# Designing a nanobody against an XRE family regulator

The target is a bacterial XRE family transcriptional regulator: MMDLIDIHLGRRLRRRRRILGLTQQQLAGACGVRFQQIQKYECAANRMSAARLWQLAEVLEVPVSYFYEGLGQDSNADKEPEPPEPYQGKETKDLIQAFYSLSERPRQRLLDLAKSLNETDSDVVGHAFP

The starting nanobody, numbered sequentially along its chain: EVQLVESGGGTVQPGGSLRLSCEVSGTINRNSWIGWDRQAPGKQRELVATIDGGGIKDYADSVKGRFAISRDKDKNTVYLEMNNLKPEDTAVYYCDVEISSEGGGPYSQSWGQGTQVTVSS

Here is the predicted structure of the unmutated complex.
Amino acid sequence: MMDLIDIHLGRRLRRRRRILGLTQQQLAGACGVRFQQIQKYECAANRMSAARLWQLAEVLEVPVSYFYEGLGQDSNADKEPEPPEPYQGKETKDLIQAFYSLSERPRQRLLDLAKSLNETDSDVVGHAFP
Amino acid sequence: EVQLVESGGGTVQPGGSLRLSCEVSGTINRNSWIGWDRQAPGKQRELVATIDGGGIKDYADSVKGRFAISRDKDKNTVYLEMNNLKPEDTAVYYCDVEISSEGGGPYSQSWGQGTQVTVSS
């Protein structure tokens, strides 16, 4: 039984390989594996180890994060995945932008403050105290 | 049973621009992607641009910076903007969809009939 994460990684692998114009044999040769191994990775019949994924990312000239892009997004509708408006609204974007505008030490203090405010209630979601 | 209809091909001078359209009928899951392949006479088909359900785009080095892929989810249409066209871009361009089975395994591909792009002076 194939894991949904493995399926996603395999599709990203195949997509990148094809965009580079590489056959499965050519990619396998660059990685020191048999072509059947690449085939199985792409259809999720074999799992890619972390070390293998790193090697593949290097050969395919992408960061390892490339293989995880889009993971967890819902595609059951005719629209791009989007969380509920309160979690992805202007407020959330402004918070994220402001947070990463700070240097590391102020960022940590802001995070600590947010956590301490939440300790007086059990609500931690974007609607604050639902 | 995805159906693909390409349009927008034609003849242009070097340096010119064209916009290809691919109308997609049917449902495509988030692990699927839509792309454009091209095949020049006597050459292998090559994938030049892709866009997935999350809007993530990839380009072949031969077209990077000149071609732009985009998707209009309301019209279920994928576009390929081709700028600064060169004679080597002459080919039949095909819209290409790869759909993953929900449980993994072999991929299902669908291709359109193709649209001719000719770049010549």
């Amino acid at each position: 039984m194939m894991d949904l994460i493995d399926i996603h990684l395999g599709r990203r692998l195949r997509r990148r390989r094809r965009i580079l114009g590489l056959t499965q044999q050519q990619l396998a040769g660059a990685c020191g594996v048999r072509f059947q191994q690449i085939q199985k990775y792409e259809c999720a019949a074999n799992r890619m180890s972390a070390a293998r994924l790193w090697q593949l990312a290097e050969v395919l000239e992408v960061p390892v994060s490339y293989f995880y892009e889009g993971l967890g997004q819902d595609s059951n509708a005719d629209k791009e995945p989007e969380p509920p408006e309160p979690y992805q609204g202007k407020e959330t974007k402004d918070l994220i932008q402001a947070f990463y505008s700070l240097s590391e030490r102020p960022r940590q203090r802001l995070l600590d403050l947010a956590k301490s405010l939440n300790e007086t209630d059990s609500d931690v979601v974007g609607h604050a105290f639902p | 049973e995805v159906q693909l209809v390409e349009s927008g091909g034609g003849t242009v001078q070097p340096g010119g621009s064209l916009r290809l359209s691919c109308e997609v009928s049917g449902t495509i899951n988030r692990n699927s992607w839509i792309g454009w392949d091209r095949q020049a006479p006597g050459k292998q088909r090559e994938l030049v641009a892709t866009i997935d359900g999350g809007g993530i785009k990839d380009y072949a080095d031969s077209v990077k910076g000149r071609f732009a892929i985009s998707r209009d989810k309301d019209k279920n249409t994928v576009y390929l903007e081709m700028n600064n066209l060169k004679p080597e871009d002459t080919a039949v361009y095909y819209c290409d969809v790869e759909i993953s089975s929900e449980g993994g395994g072999p991929y299902s591909q669908s291709w359109g009939q193709g649209t001719q792009v000719t770049v010549s002076s």

Every structure and binding effect here is computed, not measured.

## Around target Arg11 and Arg15

What does N31F+Y59L+E98N+I99Q do to the starting design, our first reference? Binder Asn31 and Glu98 make backbone hydrogen bonds to target Arg11, and Glu98 pairs with target Arg14 and Arg18. Binder Tyr59 grazes target Ile19, while Ile99 has no lasting contact.

Result: Predicted affinity falls sharply, and no reliable pose emerges. Losing Glu98's charge is one plausible cause.

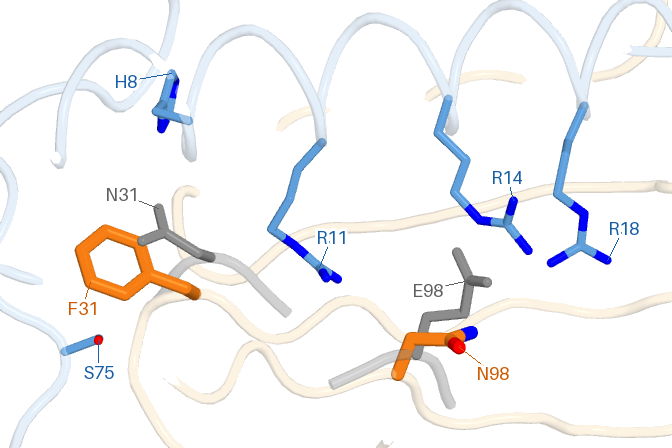
N31F+E98N overlaid on the earlier pose near target Arg11, Arg14 and Arg18, with old side chains gray, new ones orange and target residues blue. Each close-up shows one of several predicted models, with close polar atoms joined by dashes; some don't hold up in repeat predictions, and the text doesn't count them.

What about D52P, replacing an aspartate that forms a salt bridge with target Arg15?

Result: The design ranks far worse and cannot be placed confidently. Proline removes the charge and may also distort CDR2.

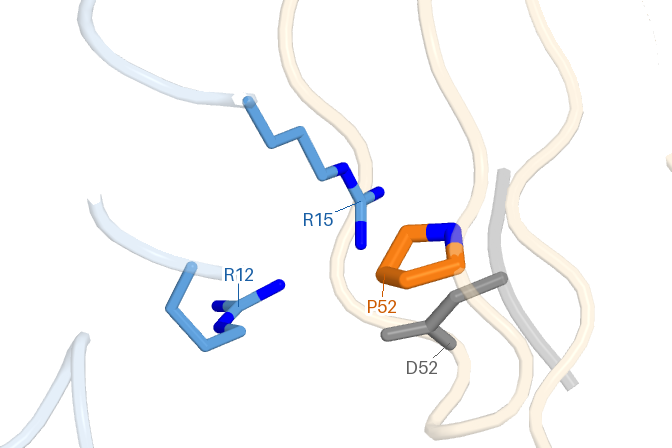
D52P on the earlier pose, beside target Arg12 and Arg15.

How does D58E+Y107F fare? Binder Asp58 bonds to target Arg15 and Tyr66. Binder Tyr107 rests against target Arg11, Arg14 and Glu42, hydrogen-bonding to Glu42's backbone.

Result: Computed binding goes up, making this the reference. Glu58 keeps both partners and adds a salt bridge to target Arg12, probably through its longer reach. Phe107 loses the hydrogen bond but meets target Cys43. Either replacement could be responsible.

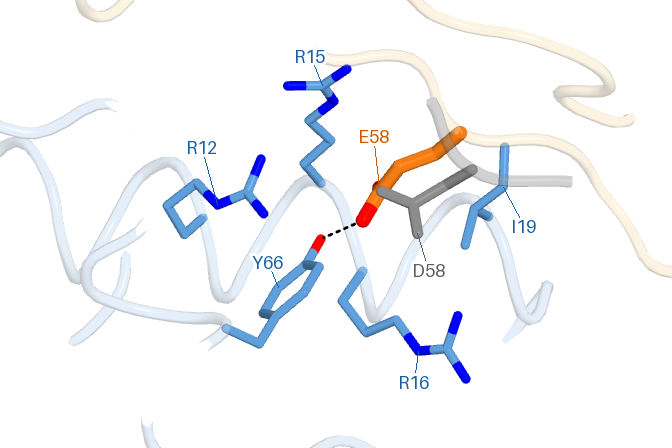
D58E with target Arg12, Arg15 and Tyr66.

## The CDR3 tip and CDR1

What follows from D96L+I99Q+G104N+F107W? Binder Asp96 pairs with target Arg18, Ile99 lacks a steady partner, and Gly104 brushes target Met2, Ile7 and Cys43. Phe107 lies against target Arg11, Arg14, Glu42 and Cys43.

Result: The combination is predicted to weaken binding. Leu96 cannot form the salt bridge, Trp107 leaves Glu42 and Cys43, and binder Gly105 loses its backbone hydrogen bond with Cys43. Any of these losses could matter.

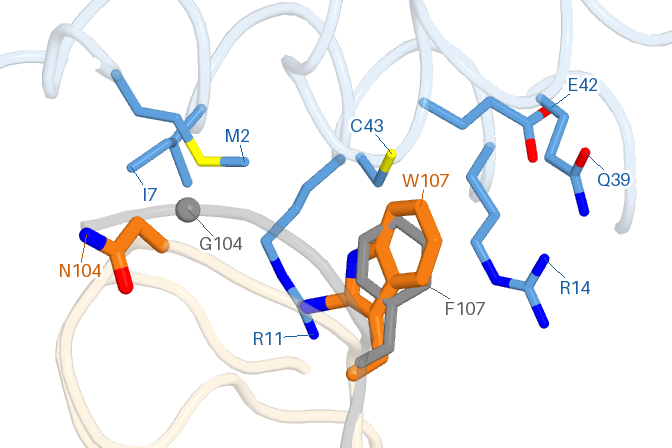
F107W+G104N near target Met2, Arg11, Arg14 and Cys43.

And T50L+G104Y? Binder Thr50 hydrogen-bonds to target Arg15, whereas Gly104 only skims the surface.

Result: This design ranks worse. The pose shifts, with Leu50 against target Arg15 and Ile19, and Tyr104 against target Ile96. Binder positions 50 and 56 both lose hydrogen bonds to Arg15, which the new packing apparently cannot repay.

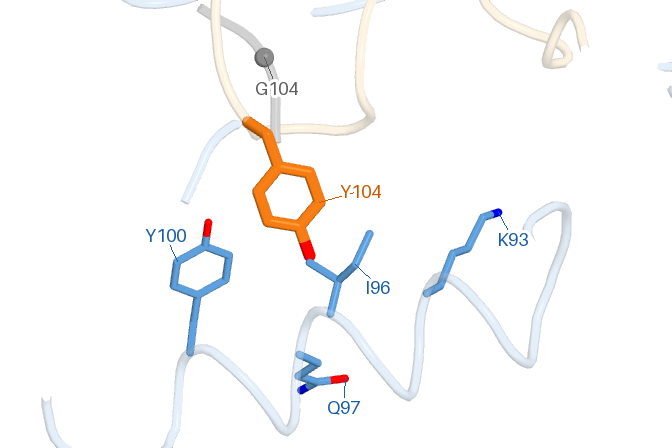
G104Y near target Ile96 and Tyr100, with the old binder overlaid on the new pose.

What happens with N31Y alone? Binder Asn31 touches target Ile7 and Arg11, bonding to the latter through its backbone.

Result: Predicted affinity rises greatly, and this becomes the reference. In a shifted pose, Tyr31's backbone bonds to target Asn76, while binder Ser100 and Ser101 bond to Arg11. Binder Asp37 loses its salt bridge to target Arg18. The benefit may come from this resettling more than from the ring's own contacts.

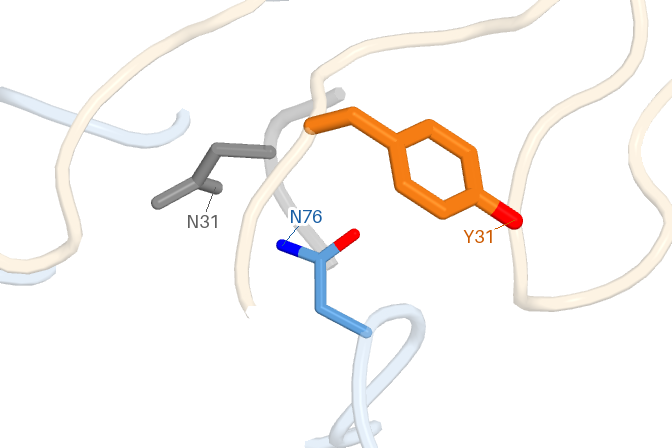
N31Y beside target Asn76, with the old binder overlaid on the new pose.

## CDR3 along the arginine-rich helix

How does Y59I+D96Q compare? Binder Tyr59 lightly touches target Ile19, and Asp96 pairs with target Arg18.

Result: Computed binding goes down. Ile59 remains marginal, while Gln96 offers Arg18 a hydrogen bond in place of a salt bridge, suggesting that charge matters here.

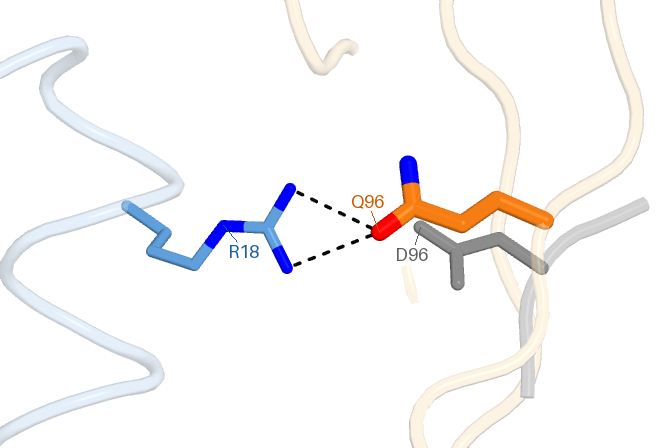
D96Q facing target Arg18.

What is the effect of E98R+P106I? Binder Glu98 bridges target Arg14 and Arg18, and Pro106 grazes target Cys43.

Result: The pair is predicted to be very harmful, leaving no dependable pose. The two target arginines probably repel the incoming one.

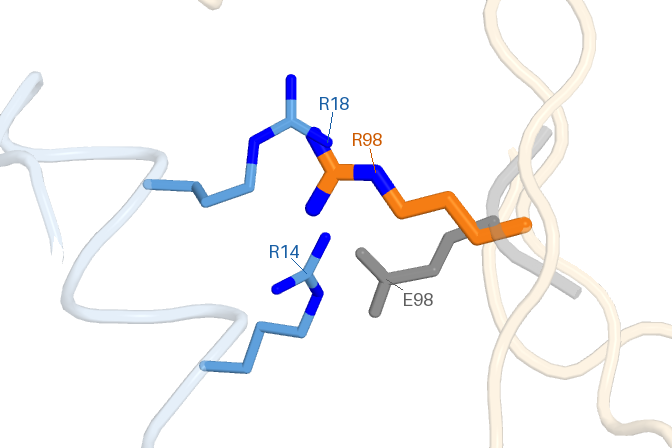
E98R on the earlier pose, with target Arg14 and Arg18.

What about E98A+F107D, which changes that same glutamate and the ring against target Arg11, Arg14, Glu42 and Cys43?

Result: Predicted affinity falls steeply, with no trustworthy pose. The new acid seemingly cannot make up for removing both Glu98's charge and the aromatic surface.

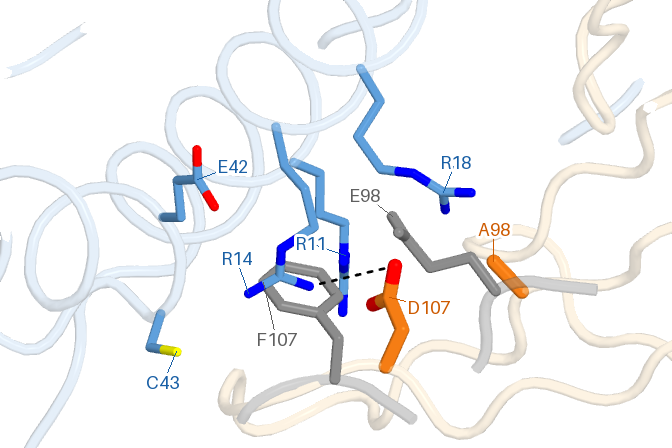
E98A+F107D with target Arg11, Arg14, Arg18 and Glu42.

What does S100W do, given that binder Ser100 hydrogen-bonds to target Arg11?

Result: It ranks about the same, so the reference stands. Trp100 lies against target Ile7 and Arg11. Binder Ser32 takes over bonding to Arg11 from positions 100 and 101, and Asp37 regains its salt bridge. Gains and losses appear to cancel.

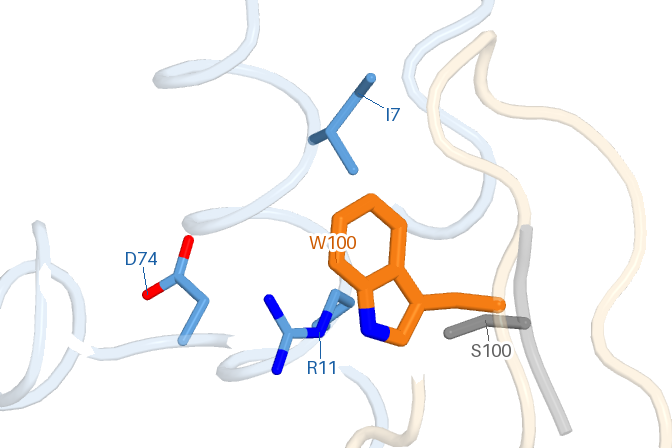
S100W beside target Ile7 and Arg11.

How does I28P+D96E+S100W+F107Y fare? Binder Ile28 has no stable contact, Asp96 pairs with target Arg18, Ser100 bonds to target Arg11, and Phe107 spans target Arg11, Arg14, Glu42 and Cys43.

Result: The set is predicted to strengthen binding and becomes the reference. Pro28 has no steady partner, Glu96 keeps the salt bridge, and Trp100 covers target Ile7 and Arg11. The restored Tyr107 adds hydrogen bonds to the Arg11 and Glu42 backbones. Since S100W alone is neutral, the gain probably needs at least one other replacement.

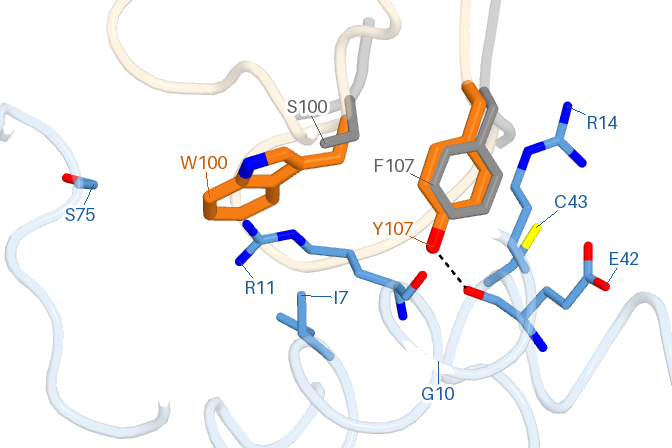
F107Y+S100W among target Ile7, Arg11, Arg14, Glu42 and Cys43.

## CDR1, CDR2 and the target loop

What comes of G26S, at a binder position without steady target contact?

Result: It is predicted to be harmless but brings no gain and is not kept. Ser26 also finds no partner, which likely explains this.

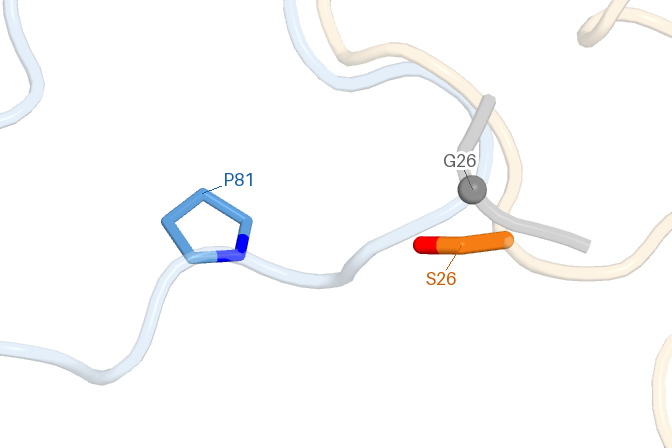
G26S with target Pro81.

And N29K? Binder Asn29 rests on target Ser75 and hydrogen-bonds to target Asn76.

Result: Computed binding holds roughly level, and the reference stays. Lys29 only brushes those residues, so the original contacts seem dispensable.

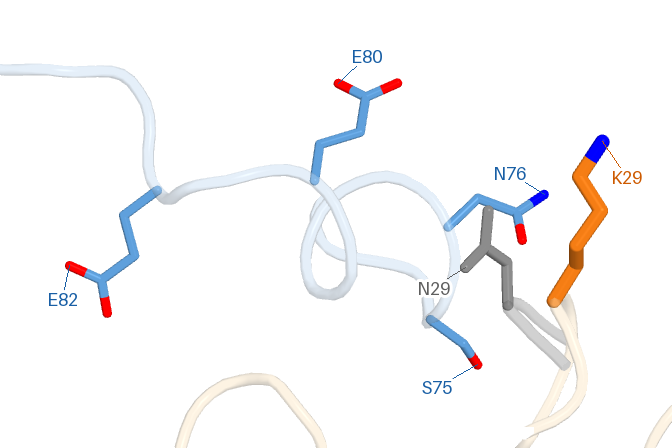
N29K near target Ser75 and Asn76.

Where does I56N+G104S land? Binder Ile56 leans on target Glu69 and bonds to target Arg15 through its backbone. Gly104 skims target Met2, Ile7 and Cys43.

Result: It ranks far worse. Asn56 keeps the backbone bond but leaves Glu69, and Ser104 has no lasting contact. Binder Tyr31 and Arg71 lose bonds they had formed with target Asp78, and Gly105 loses its bond with Cys43. These scattered losses may outweigh a new salt bridge from binder Asp52 to target Arg12.

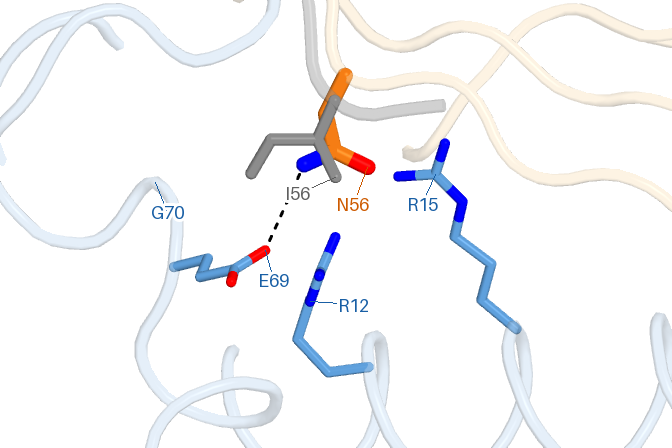
I56N with target Arg12, Arg15 and Glu69.

What does D52H do at the binder aspartate paired with target Arg15?

Result: It is predicted to weaken binding severely, and no reliable pose forms. Histidine and proline both fare badly on their own, pointing to a need for the small, charged side chain.

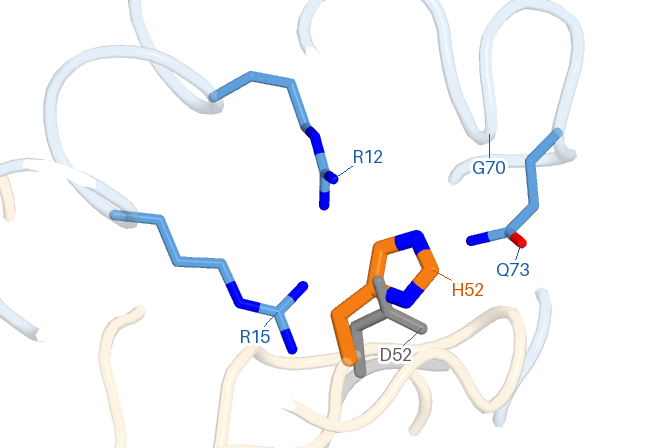
D52H on the earlier pose, near target Arg12 and Arg15.

How about Y31H+G53N+E58F+Y107I? Binder Tyr31 bonds to target Asp78, and Gly53 grazes target Ala77 and Asp78. Glu58 engages target Arg12, Arg15 and Tyr66, while Tyr107 covers target Arg11, Arg14, Glu42 and Cys43.

Result: Computed binding goes far down, with no credible pose to explain why. Removing Glu58's charge and Tyr107's ring are likely contributors.

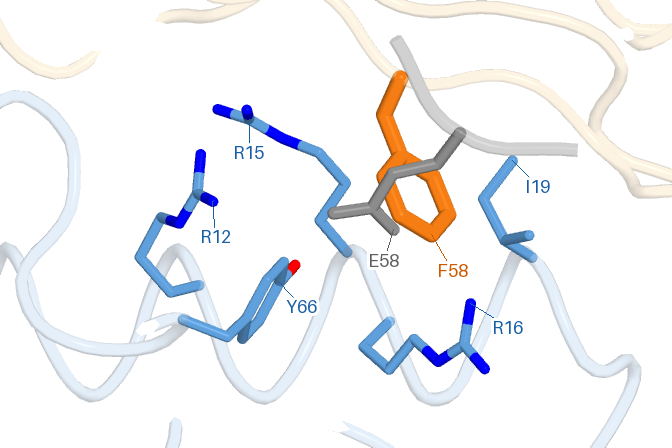
E58F with target Arg12, Arg15 and Tyr66.

## The whole interface

The best design carries I28P+N31Y+D58E+D96E+S100W, ranks far better than the start and has a confidently predicted interface: EVQLVESGGGTVQPGGSLRLSCEVSGTPNRYSWIGWDRQAPGKQRELVATIDGGGIKEYADSVKGRFAISRDKDKNTVYLEMNNLKPEDTAVYYCEVEIWSEGGGPYSQSWGQGTQVTVSS

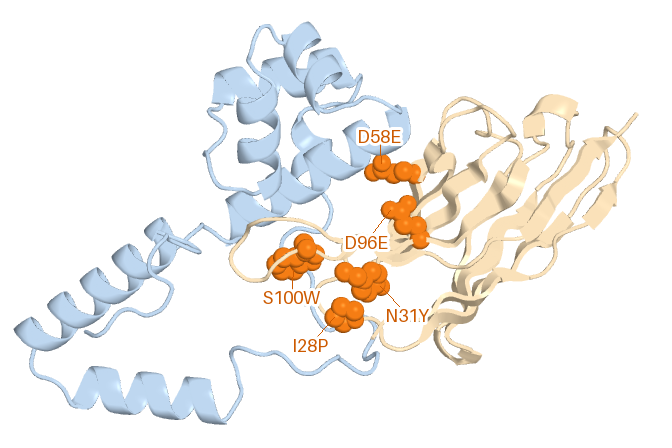
The final complex, with the target pale blue, the binder pale orange and side chains differing from the start as orange spheres.

The predictions favor a binder that meets the target's arginine-rich helix with acids: Asp52 for Arg15, Glu58 for Arg12 and Arg15, Asp or Glu at 96 for Arg18, and Glu98 for Arg14 and Arg18. The evidence is cleanest at 52, the only one of these changed alone.

Around those charges, they favor binder Tyr31, the one replacement that gives a large gain by itself, and Tyr or Phe at 107. Binder Trp33 and Leu47 also lie against the helix but remain untested. Positions 26, 29 and 100 tolerate the replacements tried.

Designs rank worse when they neutralize or reverse the acids. Replacing binder Thr50, Ile56 or Gly104 also looks unfavorable, although those changes appear only in combinations.